Scientist: The target is the bacterial large ribosomal subunit protein bL21: MATKKKEITTAVAVIELGGKQFIVKEGDKVESEKLAAKEGDTITVKEVLLVNDGVETKVGTPYIEGASVSLKYDREALGEKVEIRKYKAKSRYRRTTGHRQTKSHLTVTGISLK

The starting minibinder is: DWMLKMYEEEVDRLMDEFEEVLNKLPPYDEDVILLKEFLNNLKKVHAEKKRARKAGRKGEYFSLEELKTIVRHLRNFIEMFEEMLANQ

The predicted pose of the binder on its target:
């Protein structure tokens, strides 16, 4: 987009995707738990907890009716190495296990309110 | 119904815990400001919904599933912002 922002504020949303919450704005990259989608797909998230449009904040109870966030599915790839802590009241020999898990990589393309 | 009351109390506890975490972070951080607004709004709505339940106004208070969803969200937010705090 070639339009320069001056006094225009960028909308921000809080969404739930893949069981986790993300604070996002248009253009942000998101690394989510693996989704059943393929490269190039458009994902529409309706689980929107909050939207701030630079003027007002709307908060869902628990979700905002009619709000959505669109994302482009960029690719499936390995994520960052994850340390997993196990606190099952087991003080045994098991240590934190490092794993790289397949993740979905997406780009936020838009935030919509009805 | 004691299960609704139990989850209402858990939401209260988690909102207090989340507020404590947010208050330890820089007040000028955009994410902190945003989630403080979220939390303040949630506190108001939760109080209104509790009053409606105590008054027996059906359809005007949170369902059990809605309360469970709110608990999940608060726990995830606390985890997210505690990580932010640990990285300061």
């Amino acid at each position: 987009m070639a339009t320069k922002k001056k006094e225009i504020t960028t909308a921000v949303a809080v969404i739930e995707l893949g069981g986790k919450q993300f604070i996002v704005k248009e253009g942000d990259k998101v690394e989510s738990e693996k989704l059943a989608a393929k490269e190039g797909d458009t994902i529409t998230v309706k689980e929107v907890l909050l939207v701030n449009d630079g003027v007002e904040t709307k908060v869902g109870t628990p979700y905002i009716e009619g709000a959505s966030v669109s994302l482009k599915y960029d690719r499936e790839a390995l994520g960052e190495k994850v340390e997993i802590r196990k606190y099952k009241a087991k003080s045994r020999y098991r240590r934190t296990t490092g794993h790289r898990q397949t993740k979905s990589h997406l780009t936020v393309t838009g935030i919509s309110l009805k | 119904d004691w299960m609704l009351k139990m989850y209402e109390e858990e939401v209260d506890r988690l909102m207090d815990e989340f507020e404590e975490v947010l208050n330890k972070l820089p007040p000028y951080d955009e994410d902190v400001i945003l989630l403080k607004e979220f939390l303040n709004n949630l506190k108001k709505v939760h109080a209104e919904k509790k009053r409606a339940r105590k008054a027996g106004r059906k359809g005007e208070y949170f369902s059990l599933e809605e309360l469970k969803t709110i608990v999940r969200h608060l726990r995830n937010f606390i985890e997210m912002f505690e990580e932010m705090l640990a990285n300061q």

Colleague: Every structure and binding outcome here is predicted, and none is measured.

Scientist: The first variant is K36R/N41E, in the binder's second helix. K36 has no stable contact with the target, while N41 rests against target V59. What is the expected outcome?

Colleague: Probably improved binding, so this becomes the running best. R36 still has no stable partner, and E41 lies against V59 as the asparagine did. These contacts don't explain the gain, and neither substitution can be credited alone.

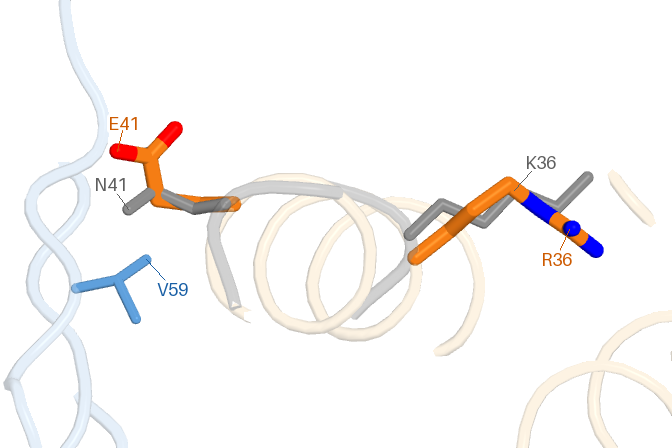
K36R/N41E near target V59, with old side chains in gray, new ones in orange and target residues in blue. In every panel, a dashed line is a polar contact in that particular model; a bond that most other predictions lack is treated as absent in the text.

Scientist: Binder E82, in the third helix, makes no lasting target contact. Does E82S reduce binding?

Colleague: No, it is predicted to increase it, and S82 is carried forward. The serine doesn't engage the target either, and binder L34 loses a contact with target N52. Any benefit is presumably indirect, perhaps from removing a negative charge.

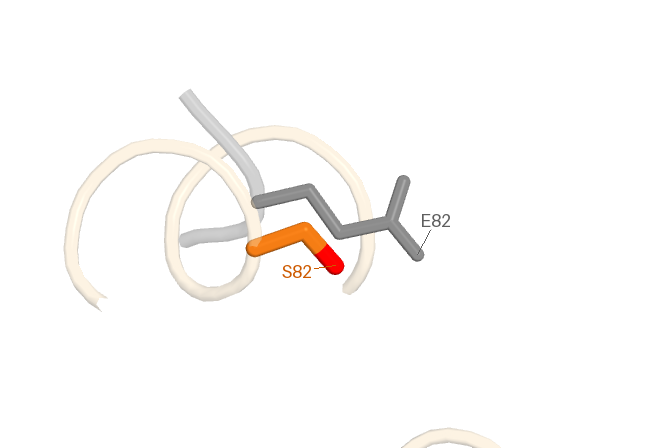
E82S, with no target residue near enough to be drawn.

Scientist: In the second helix, L34 touches target V12 and L50, and F38 touches target L50 and V59. With L34F/F38S, is binding tightened or loosened?

Colleague: Loosened, by the look of the prediction. F34 spreads over more of the target, adding V14, I23 and T57 among others, but S38 keeps only L50. Binder V45 leaves target T61, and binder H73 and N76 lose hydrogen bonds to target E16 and G19, respectively. Extra contact at one position apparently fails to repay losses elsewhere.

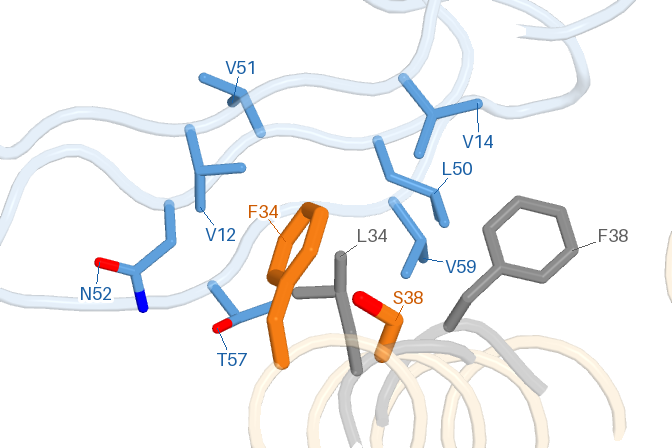
L34F/F38S among target V12, V14, L50, V51, N52, T57 and V59.

Scientist: N76, in the binder's third helix, hydrogen-bonds to the backbone of target G19 and to target Q21, which it also leans on. My claim is that N76I and the running best bind about equally. True or false?

Colleague: False; the variant is predicted to bind far worse. I76 still touches Q21, but its hydrocarbon side chain can make neither hydrogen bond, which likely accounts for much of the drop. Binder M80 also loses Q21, and a new bond from binder E37 to target N52 doesn't compensate.

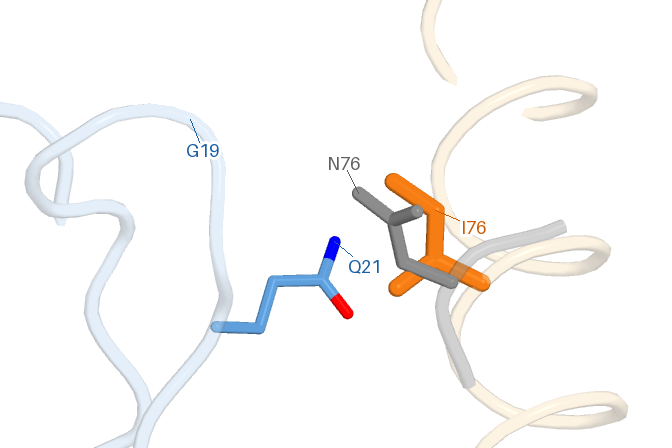
N76I beside target G19 and Q21.

Scientist: N76Y replaces the same amide, bonded to target G19 and Q21, with a ring bearing a hydroxyl. What should we expect?

Colleague: Greatly diminished binding, according to the model. Y76 lies against Q21 without either bond. Binder M80 again loses Q21, and binder R72 loses its hydrogen bond to target Y63. The hydroxyl probably sits too far out to stand in for the amide.

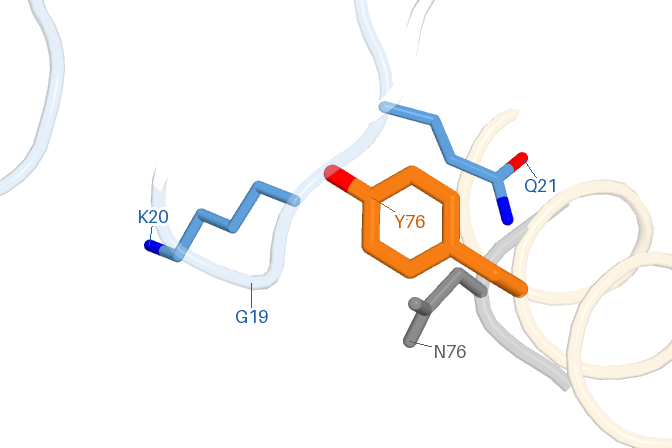
N76Y with target G19, K20 and Q21.

Scientist: In the second helix, E30 only grazes target K25, while F38 sits on target L50 and V59. Does E30W/F38L reduce binding?

Colleague: Yes, predicted binding falls. W30 finds no consistent partner, and L38 reaches L50 but not V59. Leucine may be too small to span that hydrophobic patch, though removing an acid near the target's lysine could contribute too.

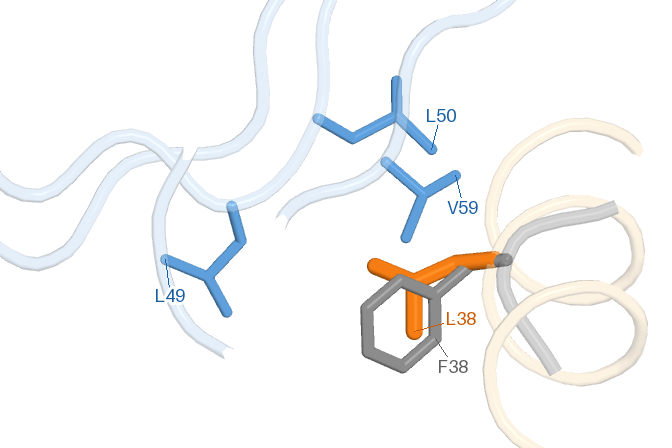
F38L with target L49, L50 and V59.

Scientist: F38V/T69V changes that same phenylalanine along with T69, which meets target P62 and Y63 from the third helix. Tightened or loosened?

Colleague: Loosened greatly, in the prediction. The binder can't be placed reliably on the target, so there are no new contacts to read. Valine is much shorter than phenylalanine and is a poor helix former, but I can't apportion the damage between the substitutions.

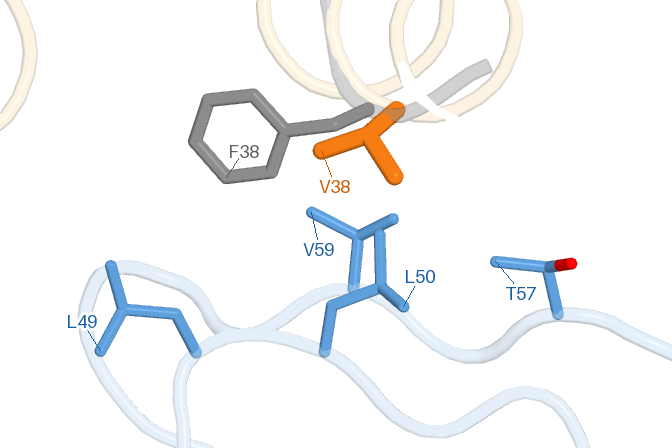
F38V, with the variant overlaid on the earlier design's position, near target L49, L50, T57 and V59.

Scientist: L34W/F38L alters both binder residues that share target L50, enlarging one and shrinking the other. Suppose I claim it binds about as well as the running best. True or false?

Colleague: False; its computed binding is far worse, and no trustworthy bound arrangement emerges. F38L fares less badly when paired with E30W, which suggests that tryptophan is too bulky at 34, although neither pair isolates it.

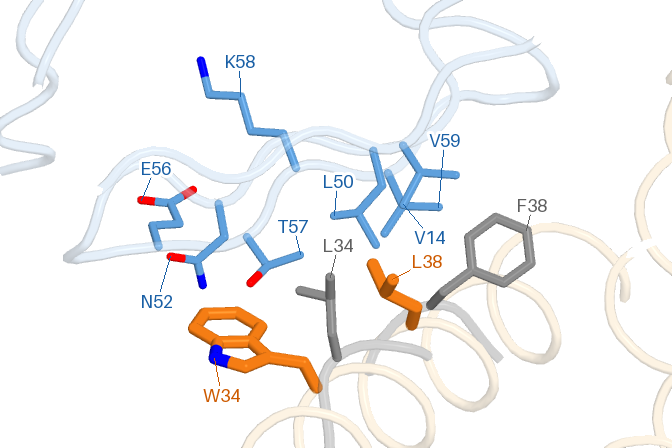
L34W/F38L, superimposed on the earlier design's position, with target V14, L50, N52, T57 and V59 among the residues drawn.

Scientist: Binder F77 nestles against target V14, Q21 and L49, next to N76 and its hydrogen bonds. What is the expected outcome of N76T/F77K?

Colleague: Probably much diminished binding, with the modelled complex too uncertain to inspect. Lysine would bring a charge to a largely hydrophobic patch, and threonine may be too short for the asparagine's bonds. Either could be responsible.

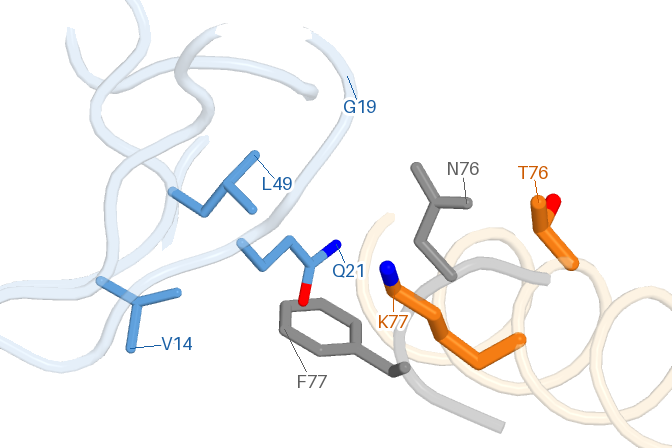
N76T/F77K with target V14, G19, Q21 and L49.

Scientist: N76Q keeps the amide that bonds to target G19 and Q21, on a side chain one carbon longer. Does it reduce binding?

Colleague: Yes, modelled binding drops, though less than with isoleucine or tyrosine. Q76 keeps the bond to the G19 backbone and still touches Q21, but no longer hydrogen-bonds to it. Binder H73 gains a backbone hydrogen bond with Q21. It seems the amide needs asparagine's length to serve both partners.

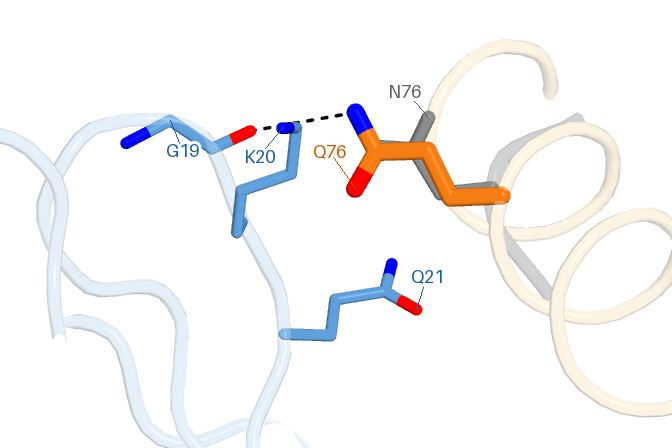
N76Q alongside target G19, K20 and Q21.

Scientist: L34I only moves a branch on the side chain touching target V12 and L50. Is binding tightened or loosened?

Colleague: Loosened, going by the model. I34 keeps both contacts and adds target N52, to which binder E37 now hydrogen-bonds. However, binder N76 loses its bond to target G19. Branching nearer the backbone may shift how the binder sits, at a cost to the neighboring helix.

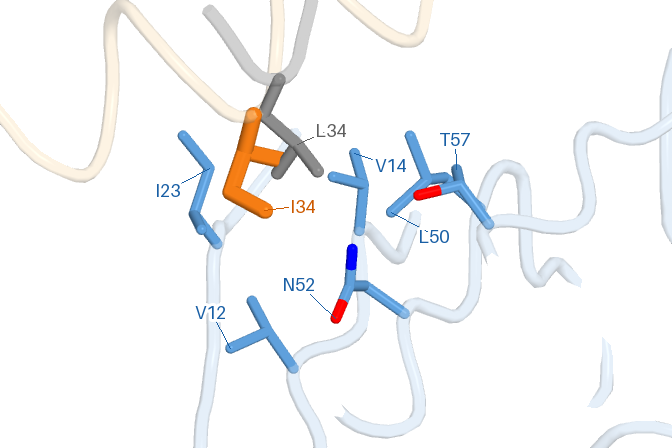
L34I amid target V12, V14, I23, L50, N52 and T57.

Scientist: In the third helix, E66 rests on target P62, and N76 links target G19 and Q21. I claim E66V/N76H binds about as well as the running best. True or false?

Colleague: False; it is expected to bind far worse. V66 still meets P62 and H76 still meets Q21, but the asparagine's bonds are gone. So are those from binder R72 to target Y63 and from binder H73 to target E16 and Y63. That fits the other replacements of N76, though V66 may share the blame.

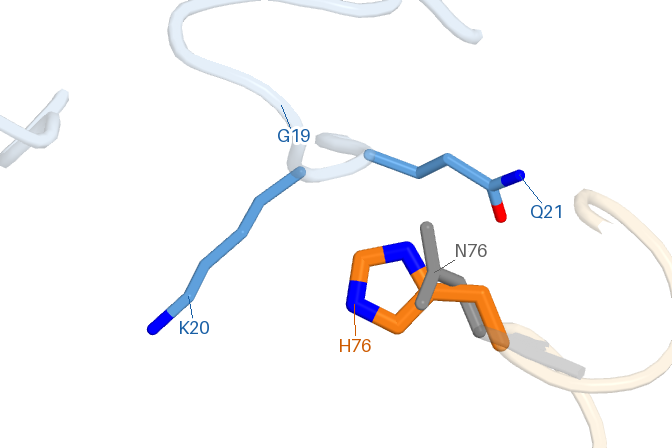
N76H next to target G19, K20 and Q21.

Scientist: H73 itself, in the third helix, hydrogen-bonds to target E16 and Y63 and presses against target L49 and Y63. What is expected of H73N?

Colleague: Probably unchanged binding, and the running best keeps its histidine. N73 retains only the L49 contact, so the histidine's bonds apparently add little on balance. A hydrogen bond at an interface often just replaces one to water.

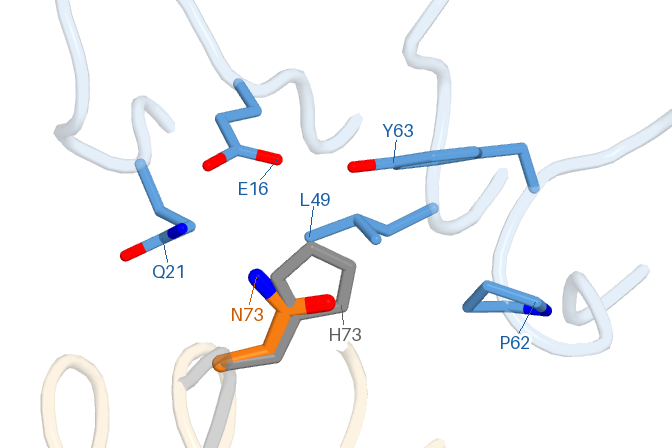
H73N with target E16, Q21, L49, P62 and Y63.

Scientist: E66L puts a hydrophobic side chain where the binder's glutamate touches target P62. Does it reduce binding?

Colleague: Yes, sharply, in the prediction. L66 still touches P62. Binder R72 loses its bond to target Y63, binder H73 trades target E16 for Q21, and binder L34 gains target N52. The R72 bond also disappears in the variant containing E66V, so glutamate may help organize this polar region, but the contacts don't fully explain so large a drop.

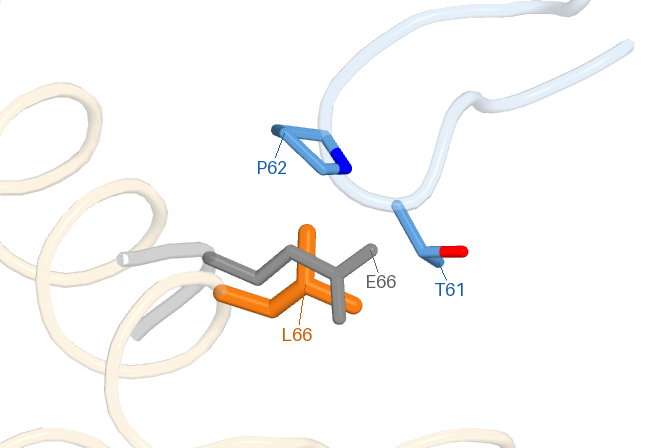
E66L beside target T61 and P62.

Scientist: D31, in the binder's second helix, lies against target I23. With D31Y, is binding tightened or loosened?

Colleague: Loosened a great deal, as computed. Y31 still lies against I23, and binder L34 adds target N52, so no lost contact accounts for it. The ring may be too large, or the aspartate's charge may be useful near target K25.

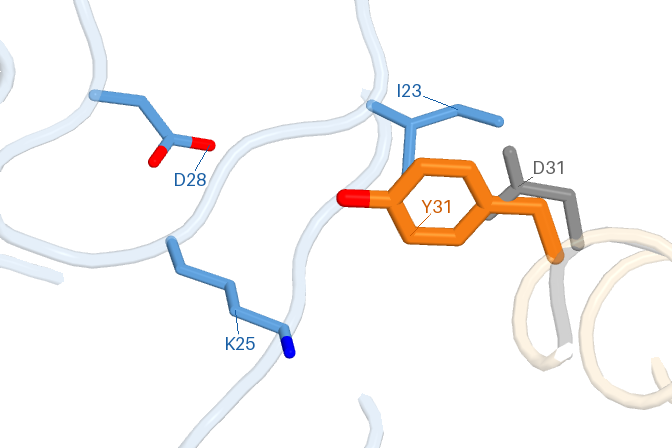
D31Y near target I23, K25 and D28.

Scientist: F38Y adds a hydroxyl to the ring that sits on target L50 and V59. I claim this variant and the running best bind about equally. True or false?

Colleague: False; the variant is predicted to bind better, and it becomes the running best. Y38 holds both L50 and V59. Binder L34 now touches target N52, binder E37 settles against target T57, and binder H73 gains a backbone hydrogen bond with target Q21. The hydroxyl shows no bond of its own to the target, so the gain may come from subtly better seating with the ring preserved.

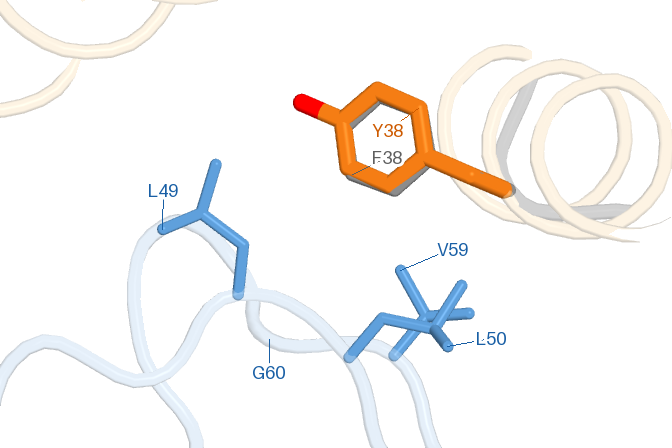
F38Y with target L49, L50, V59 and G60.

Scientist: In that design, D31 touches target I23, and L34 touches target V12, L50 and N52. What is the expected outcome of D31L/L34F?

Colleague: Probably diminished binding, so neither is kept. Both new side chains retain those partners, while binder L42 gains target T61, and binder I70 and H73 gain target P62. But binder E30 loses its salt bridge to target K25, H73 its backbone bond with target Q21, and N76 its bond to target G19. The added bulk may shift the binder, trading polar links for less useful packing.

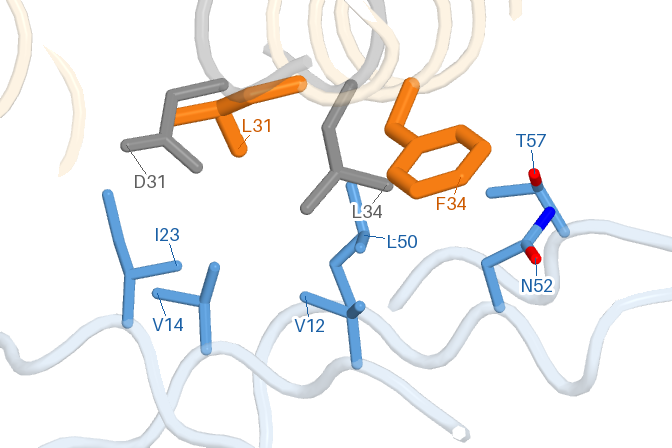
D31L/L34F among target V12, V14, I23, L50, N52 and T57.

Scientist: Which design comes out best overall?

Colleague: The one carrying K36R/F38Y/N41E/E82S. It has a confidently modelled interface and is predicted to bind far better than the start. Its sequence is: DWMLKMYEEEVDRLMDEFEEVLNKLPPYDEDVILLREYLNELKKVHAEKKRARKAGRKGEYFSLEELKTIVRHLRNFIEMFSEMLANQ

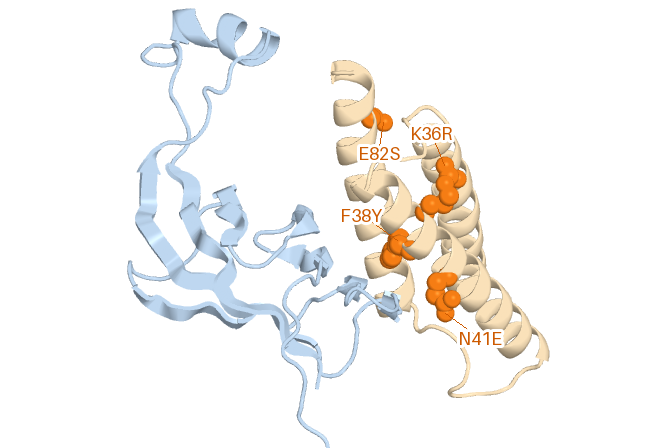
The whole final complex, with the target pale blue, the binder pale orange and side chains that differ from the start as orange spheres.

Scientist: So what does this target want from a binder?

Colleague: The predictions favor two helices covering its hydrophobic strand residues, with well-placed polar groups alongside. On the binder's second helix, they favor an aromatic ring at 38, preferably tyrosine, spanning target L50 and V59, and leucine at 34 against target V12 and L50. Aspartate is preferred to tyrosine at 31, beside target I23, and binder E30 pairs with target K25.

On the third helix, the clearest preference is asparagine at 76, bonding to both target G19 and Q21. Glutamate is favored at 66, by target P62. F77 covers target V14 and L49, and T69 meets target P62 and Y63, though neither is varied alone. Position 73 tolerates asparagine, and serine at 82 helps without a steady contact.

The predictions argue against reshaping the side chain at 34 or making 66 hydrophobic, and every variant that shrinks 38 or replaces N76 fares worse. Extra contacts are a poor guide here, especially when they come at the expense of that asparagine's hydrogen bonds.